Side chains at the interface of a minibinder and an NTF2 family protein

The starting design was a helical minibinder of 90 residues, modelled against a nuclear transport factor 2 (NTF2) family protein from Candidatus Binatus sp. Nothing was measured experimentally: all structures and effects on binding are computational predictions.

Target sequence: MNETENRNAAEQKEIAALEQQEAEAMLGSDASRLQTLWADDMVVNSTANLIAGKQLLLEMVKNGRLKLRIYERRPVRIEVFTDLVVTTGHEVSQLIGDTAMFKLFTSYMNVWAKRGGNWQLLARHVGLIQREKPEPTQ

Starting binder sequence: GFRALFRRLLDNSREFAESGLDPEDFIKRFVAENADDAREALEEVRESGLSPLEFVNKSEDPDVRTAVFNASQAFEDADEFLDILFEAAE

Folding the sequences together gives this model.
């Protein structure tokens, strides 16, 4: 492999690991880890077309407003560009609450950017594919 | 007002999920039960010159954001939910 292909493969592996770590941090409500993974100027467009930045999302995690029963991420493509890595794939998620919440099947795009030598999540878009009503609690 | 309305909607999230009512009928009832706050919220949105969704997206109140996100799960998206809510407030 040439030097560009080697660098791209290494970055793909690094971003794949970060994708997993970010998903695990979300599932575990790990605000400290998310603080380091998220760029200060991060922008997220959620499934409902609500837009949020890092500080609002961290507050929601800390306040228990984003607790997840299910959060499974399957990256499909990891595309390396000069200054960015773009991931696309699918997710399944379900919030924990006092009531049963819909299970959401979504597509996503994450944009990772290198900031001060570290890859950080800069932007994320989530598109709803399907939602599944919760089953009645027995 | 706007914040008070959505914070109360958030407090009613369990009832919304468990009511068995059509989601639109639940929201219409909720607005009727909170008519003063709903009218004030509509006026706040109109004075801003923004759409309801743009107004929500500018809020930094996590309770407002959570309330809209949770309620929107019963509709196509936040636009549809907010249209129903503020149409009922008129």
């Amino acid at each position: 492999m040439n030097e560009t292909e080697n660098r791209n493969a290494a970055e793909q592996k690094e971003i794949a690991a970060l994708e997993q770590q970010e998903a695990e941090a979300m599932l575990g409500s790990d605000a400290s880890r998310l603080q380091t993974l998220w760029a200060d100027d991060m922008v997220v467009n959620s499934t409902a077309n609500l837009i949020a930045g890092k500080q609002l999302l961290l507050e929601m995690v800390k306040n228990g407003r984003l607790k997840l029963r299910i959060y499974e991420r399957r990256p499909v493509r990891i595309e390396v560009f000069t200054d960015l890595v773009v991931t696309t794939g699918h997710e399944v998620s379900q919030l924990i609450g006092d009531t049963a919440m819909f299970k959401l099947f979504t597509s996503y795009m994450n944009v990772w950017a290198k900031r001060g030598g570290n890859w950080q999540l800069l932007a994320r878009h989530v598109g709803l594919i399907q939602r599944e009503k919760p089953e009645p609690t027995q | 007002g706007f914040r008070a309305l959505f914070r109360r909607l958030l407090d009613n999230s369990r009832e919304f999920a468990e009511s068995g009512l059509d989601p639109e009928d639940f929201i219409k009832r909720f607005v009727a039960e909170n008519a003063d706050d709903a009218r004030e919220a509509l006026e706040e949105v109109r004075e801003s010159g923004l759409s309801p969704l743009e107004f929500v997206n500018k809020s930094e109140d996590p309770d407002v954001r959570t309330a809209v996100f949770n309620a929107s799960q019963a509709f196509e998206d936040a636009d549809e939910f907010l249209d129903i809510l503020f149409e009922a407030a008129e």

The binder's fifth helix supplied most of the contacts. It lay across the target's strand residues Leu50, Ile51 and Leu95, reaching helical Leu56 and Glu59 at one end and loop residues Met101 and Phe102 at the other. Binder Asp63 formed a salt bridge with target Arg65, while the first helix rested against target Asp98 and Thr99. Each new design was made from the running best and compared with it.

The first design carried Gln73Leu, in the fifth helix. The glutamine had packed on target Phe102 and hydrogen-bonded to its backbone. The substitution was predicted to be neutral and was not kept. Leucine packed on Phe102 and Leu104, so added nonpolar contact may have offset the lost hydrogen bond.

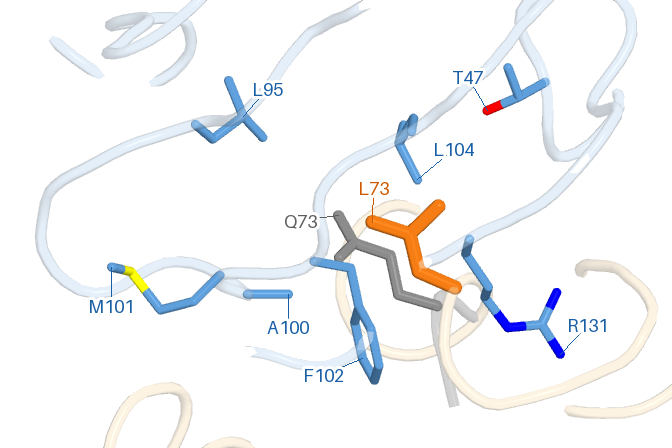
Gln73Leu near target Phe102, Leu104 and Arg131, with the old side chain in gray, the new one in orange and target residues in blue. Throughout, dashed lines are the polar contacts of just the one model drawn; only those that persist from model to model count as bonds in the text.

Next came Ala17His/Asn57Ser/Glu60Val. Ala17 had touched target Thr99, Asn57 in the fourth helix had hydrogen-bonded to the backbone of Ile51, and the loop residue Glu60 had grazed Leu56. Predicted affinity hardly moved, and the starting design stayed. Histidine reached target Phe102, but serine lost the bond to Ile51 and valine made no lasting contact. Gains and losses may have cancelled.

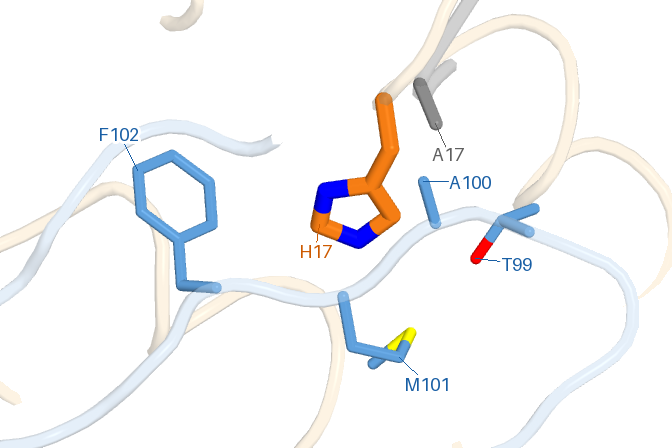
Ala17His beside target Thr99 and Phe102.

Asn57Trp replaced that same asparagine, which both packed on target Ile51 and bonded to its backbone. This was expected to hurt and was discarded. No reliable binding arrangement emerged, so there were no new contacts to interpret. A bulky indole may simply fit poorly so close to the target's strand.

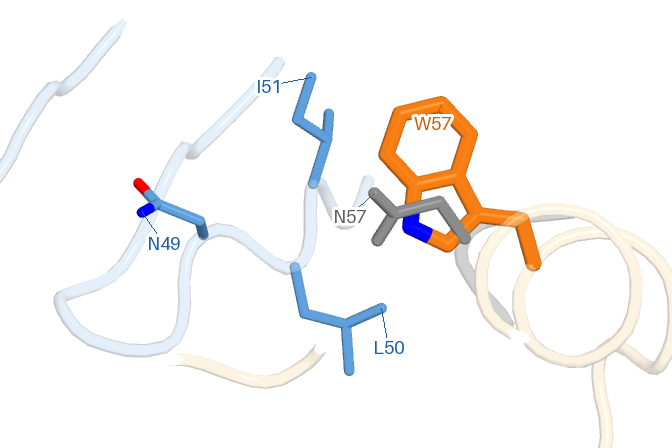
Asn57Trp with target Asn49, Leu50 and Ile51.

Arg65Phe changed a residue in the binder's fifth helix that had bonded to the backbone of target Ile51 and leaned on Leu56. It was predicted to stabilize the complex and became the running best. The ring packed against target Leu50, Ile51, Ala52 and Leu56. Covering this nonpolar patch was probably worth more than the hydrogen bond, and it avoided the cost of stripping water from a charged group.

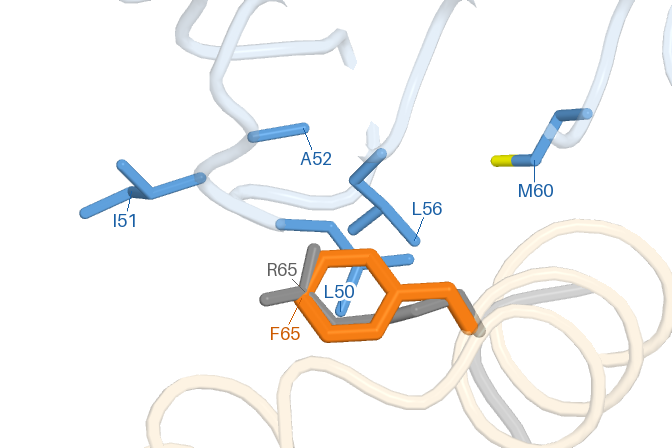
Arg65Phe among target Leu50, Ile51, Ala52, Leu56 and Met60.

In the first helix, Arg14Lys altered a side chain that had rested on target Asp98. No appreciable effect was predicted, and arginine was retained. Lysine only brushed Asp98 and Thr99. Either the preserved positive charge sufficed or this contact contributed little.

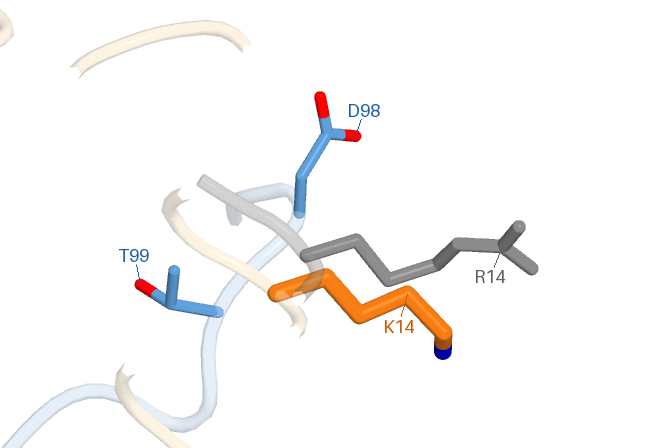
Arg14Lys beside target Asp98 and Thr99.

The following design combined Glu60Asp/Asp63Glu/Val68Lys. Glu60 had been at the fringe of target Leu56, Asp63 had paired with target Arg65, and Val68 had packed on Leu50. The set was predicted to be deleterious and was dropped. Asp60 found no stable partner, Glu63 lost the salt bridge, and Lys68 brought a charge beside Leu50. The latter two changes are plausible causes, but neither was tested alone.

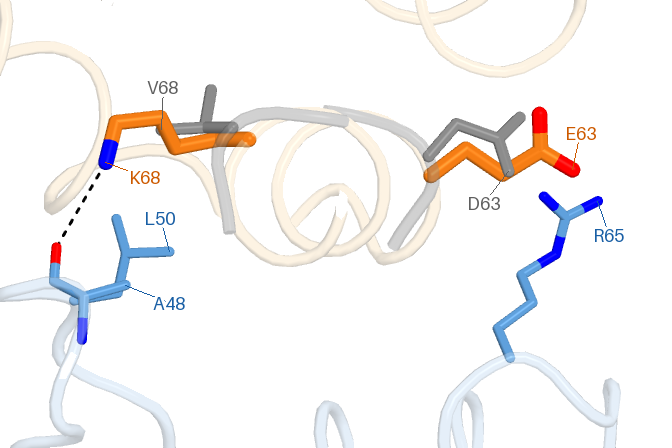
Val68Lys and Asp63Glu with target Ala48, Leu50 and Arg65.

Leu53Tyr enlarged a fourth-helix residue that had made only glancing contact with target Asn49 and Leu50. Predicted affinity stayed about level, so leucine remained. Tyrosine packed on Asn49 and hydrogen-bonded to its backbone. A bond at the rim may do little more than replace one with water.

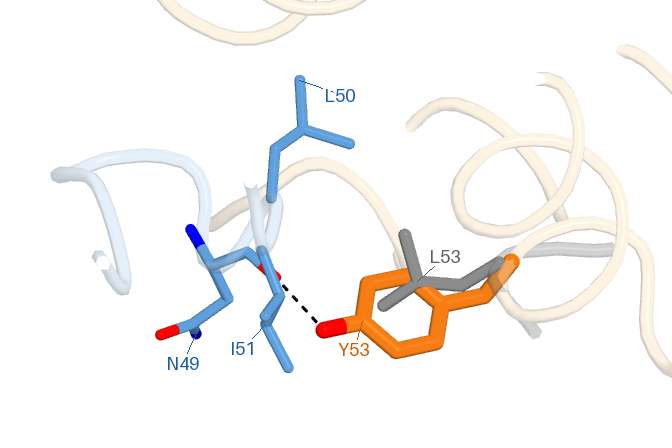
Leu53Tyr near target Asn49, Leu50 and Ile51.

Phe16Tyr/Ala17Ile/Glu76Ser involved a residue with no consistent target contact, the alanine on target Thr99, and a loop glutamate just within reach of Arg131. The combination was predicted to be neutral and was set aside. Each replacement kept much the same relation to the target, which probably explains the lack of effect.

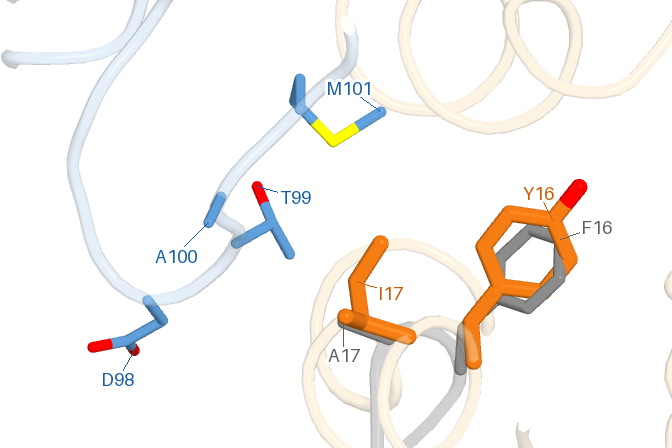
Ala17Ile and Phe16Tyr near the target loop from Asp98 to Met101.

Glu60Gln removed the charge from the loop residue that skimmed target Leu56. This was expected to help, and it joined Phe65 in the running best. Glutamine packed on Leu56 and hydrogen-bonded to the backbone of target Ile51 and Gly53. Its amide can donate hydrogen bonds to backbone carbonyls, which a charged carboxylate cannot, and that was the likely advantage.

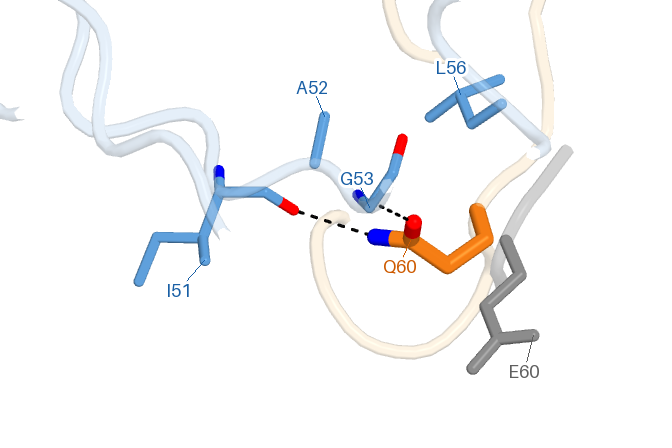
Glu60Gln with target Ile51, Gly53 and Leu56.

Gln60Val/Pro62Gln/Gln73Glu then changed that glutamine, a proline lying on target Leu56 and Glu59, and the glutamine bonded to the backbone of Phe102. Predicted affinity fell sharply, and the running best stood. Val60 lost touch with the target, Gln62 bonded to target Asn63 and Arg65 instead of packing on Leu56, and Glu73 kept its packing without its hydrogen bonds. Losing the backbone bonds probably mattered, although the blame cannot be divided among the substitutions.

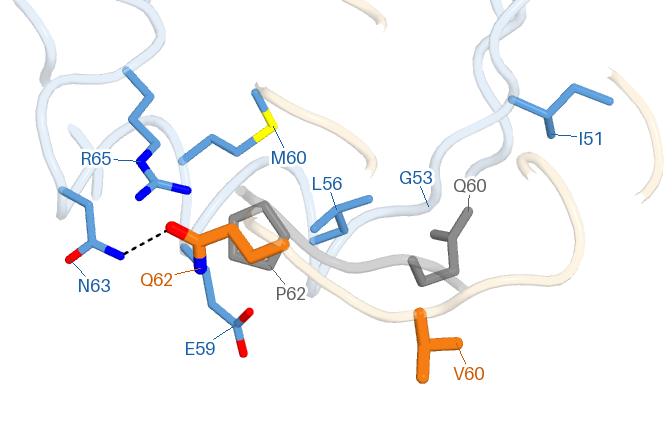
Pro62Gln and Gln60Val near target Ile51, Gly53, Leu56, Glu59, Asn63 and Arg65.

Phe65Arg restored the original residue in place of the ring, which by now touched target Met60 as well as Leu50, Ile51, Ala52 and Leu56. The reversion was predicted to destabilize the complex strongly and was rejected. Arginine regained its bond to Ile51 but packed only on Leu56, and binder Gln60 lost its own bond to Ile51. Arginine may therefore have competed with its neighbour while leaving the patch poorly covered.

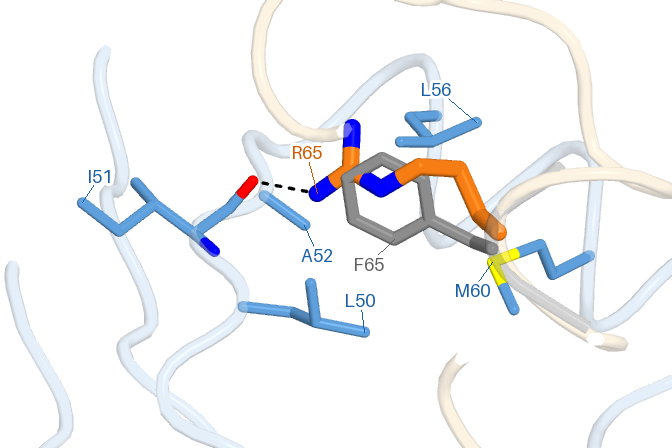
Phe65Arg against target Leu50, Ile51, Ala52, Leu56 and Met60.

Phe65His put a different aromatic ring where phenylalanine had covered that patch. It was expected to hurt, so phenylalanine stayed. Histidine packed only on target Leu56, and binder Gln60 lost contact with Gly53 and Leu56. The smaller, more polar ring apparently matched this surface less well.

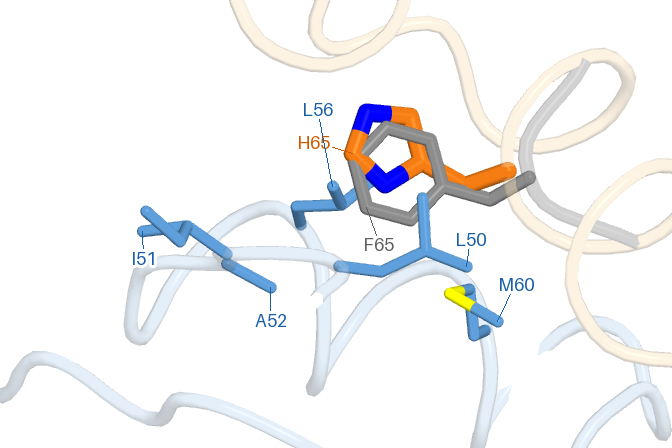
Phe65His with target Leu50, Ile51, Ala52, Leu56 and Met60.

Ser72Thr added a methyl group to a fifth-helix residue that had lightly touched target Ala48 and Arg131. The substitution was predicted to be beneficial and was carried forward. Thr72 hydrogen-bonded to Arg131 through its own backbone. Serine has the same backbone, so the contact does not fully explain the gain; the methyl may have adjusted local packing.

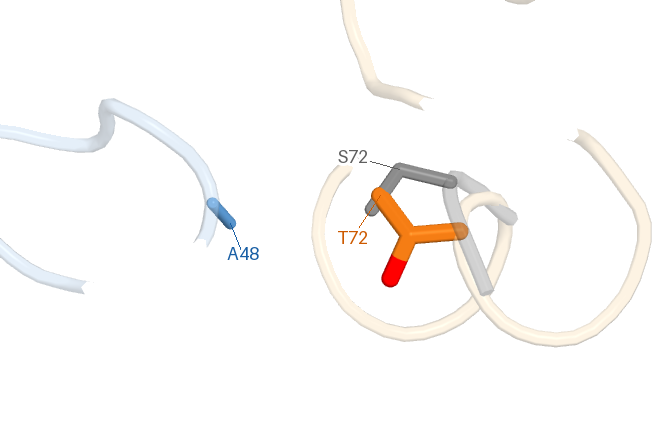
Ser72Thr beside target Ala48.

Glu76Gln neutralized the loop glutamate at the margin of target Arg131. The predicted effect was negligible, and the substitution was not adopted. Glutamine remained just as peripheral, suggesting that the negative charge had contributed little.

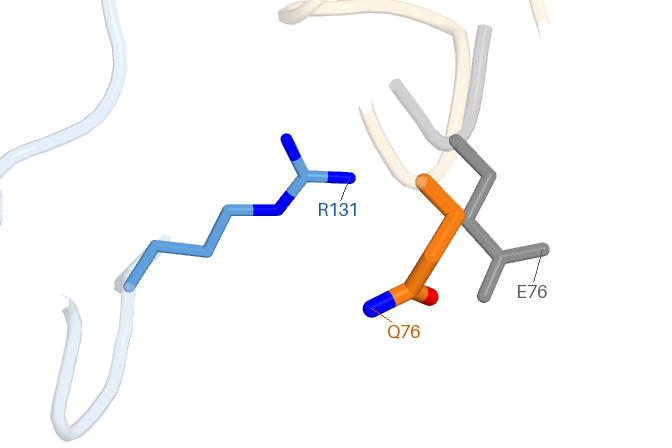
Glu76Gln near target Arg131.

Glu76Arg reversed the charge of the same glutamate near target Arg131. This too was predicted to be neutral, and Glu76 stayed. The new arginine also scarcely met the target. Opposite charges that lie near each other in a model need not form a useful pair, and this position seemed indifferent to charge.

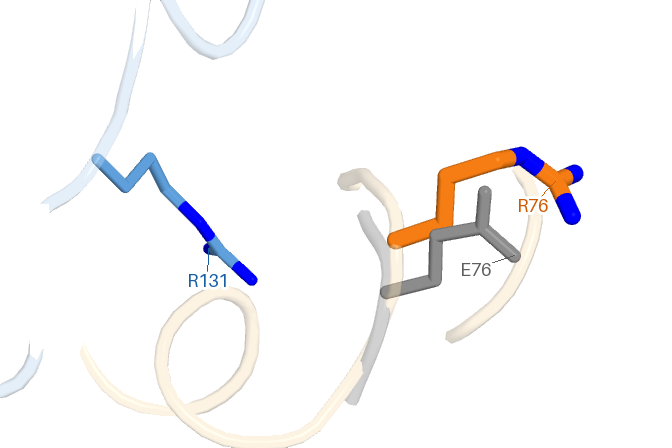
Glu76Arg near target Arg131.

Phe65Ile exchanged the ring spanning the patch around target Ala52 and Leu56 for a branched aliphatic side chain. It was expected to hurt badly and was discarded. Isoleucine touched target Leu50 and Met60 but missed Ile51, Ala52 and Leu56. Hydrophobicity alone appeared insufficient: taken with arginine and histidine, this pointed to a need for a broad, flat, nonpolar side chain.

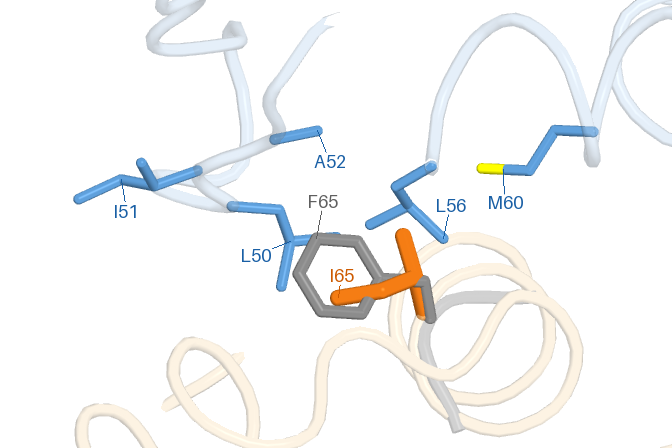
Phe65Ile among target Leu50, Ile51, Ala52, Leu56 and Met60.

Thr66Ala/Gln73Leu/Ala74Tyr changed three residues of the fifth helix. Thr66 had hydrogen-bonded to target Arg65, Gln73 had packed on Met101 and Phe102 and bonded to the latter's backbone, and Ala74 had lacked a regular partner. Predicted affinity rose, making this the running best. Ala66 still packed on target Arg65, Leu73 contacted Thr99, Phe102 and Leu104, and Tyr74 also packed on Phe102. More nonpolar contact around Phe102 is a plausible reason. However, Gln73Leu alone had been neutral in the starting design, and no single substitution can take the credit.

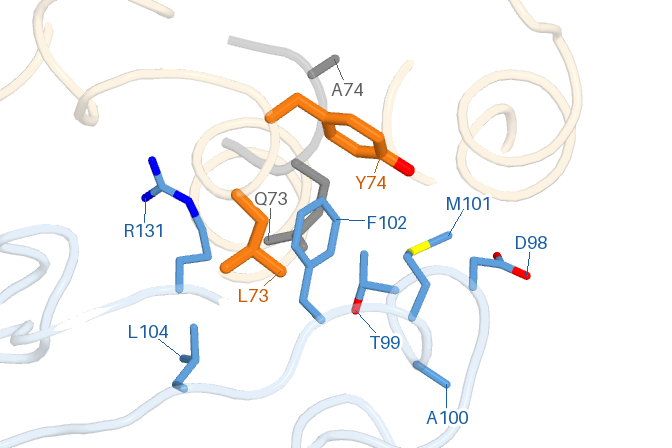
Gln73Leu and Ala74Tyr around target Thr99, Phe102 and Leu104.

Arg14Tyr/Asn57Phe/Pro62Asn replaced the arginine on target Asp98, the asparagine now bonded to the backbone of Asn49 and Ile51, and the proline on Leu56 and Glu59. The set was predicted to be strongly deleterious and was not kept. The binder could not be placed with confidence, leaving no contacts to explain the loss. The resemblance to Asn57Trp suggests trouble with large rings at position 57, though the other substitutions may have contributed.

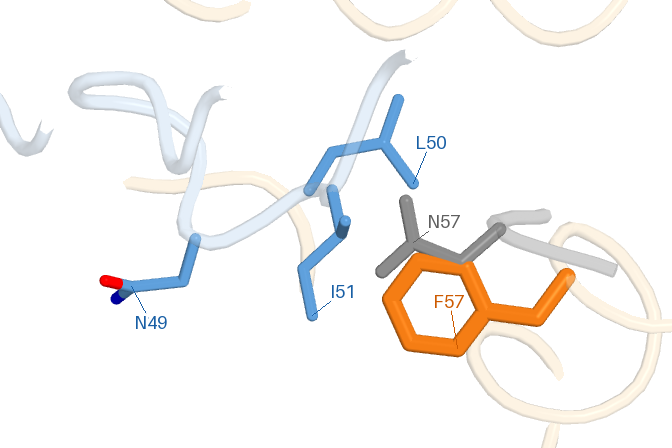
Asn57Phe with target Asn49, Leu50 and Ile51.

The best design overall thus carried Glu60Gln/Arg65Phe/Thr66Ala/Ser72Thr/Gln73Leu/Ala74Tyr. Its interface was modelled with confidence, and its predicted affinity was far above that of the starting design.

Final binder sequence: GFRALFRRLLDNSREFAESGLDPEDFIKRFVAENADDAREALEEVRESGLSPLEFVNKSQDPDVFAAVFNATLYFEDADEFLDILFEAAE

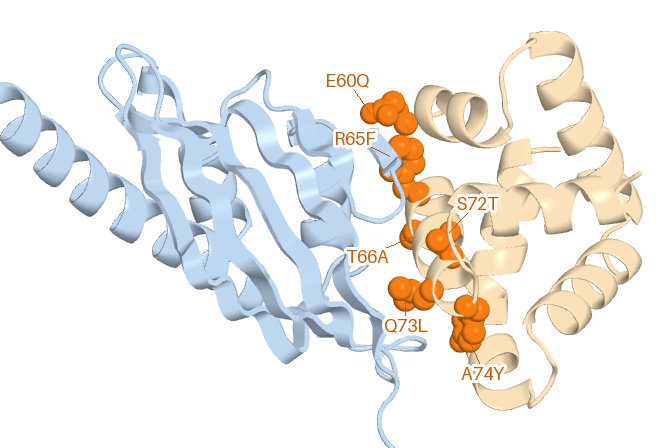
The whole final complex, with the target in pale blue, the binder in pale orange and side chains that differ from the start as orange spheres.

For this target, the predictions favor phenylalanine at binder position 65, covering target Leu50, Ile51, Ala52, Leu56 and Met60, with binder Val68 and Phe69 extending the nonpolar contact on Leu50. Beside that patch, they favor neutral amides at binder positions 57 and 60 that can bond to the target's backbone around Ile51. Binder Pro62 on target Leu56 and binder Asp63 paired with target Arg65 seem worth keeping, though they were changed only in combinations. Further along the helix, threonine is preferred to serine at 72, and Leu73 and Tyr74 around target Phe102 are favored as a set with Ala66.

The predictions argue against arginine, histidine or isoleucine at binder position 65 and against bulky aromatics at 57. Less certainly, they discourage a charge at 68 and the loss of the amide at 60. The substitutions tried at binder positions 16, 17, 53 and 76, like lysine at 14, offered little in the models.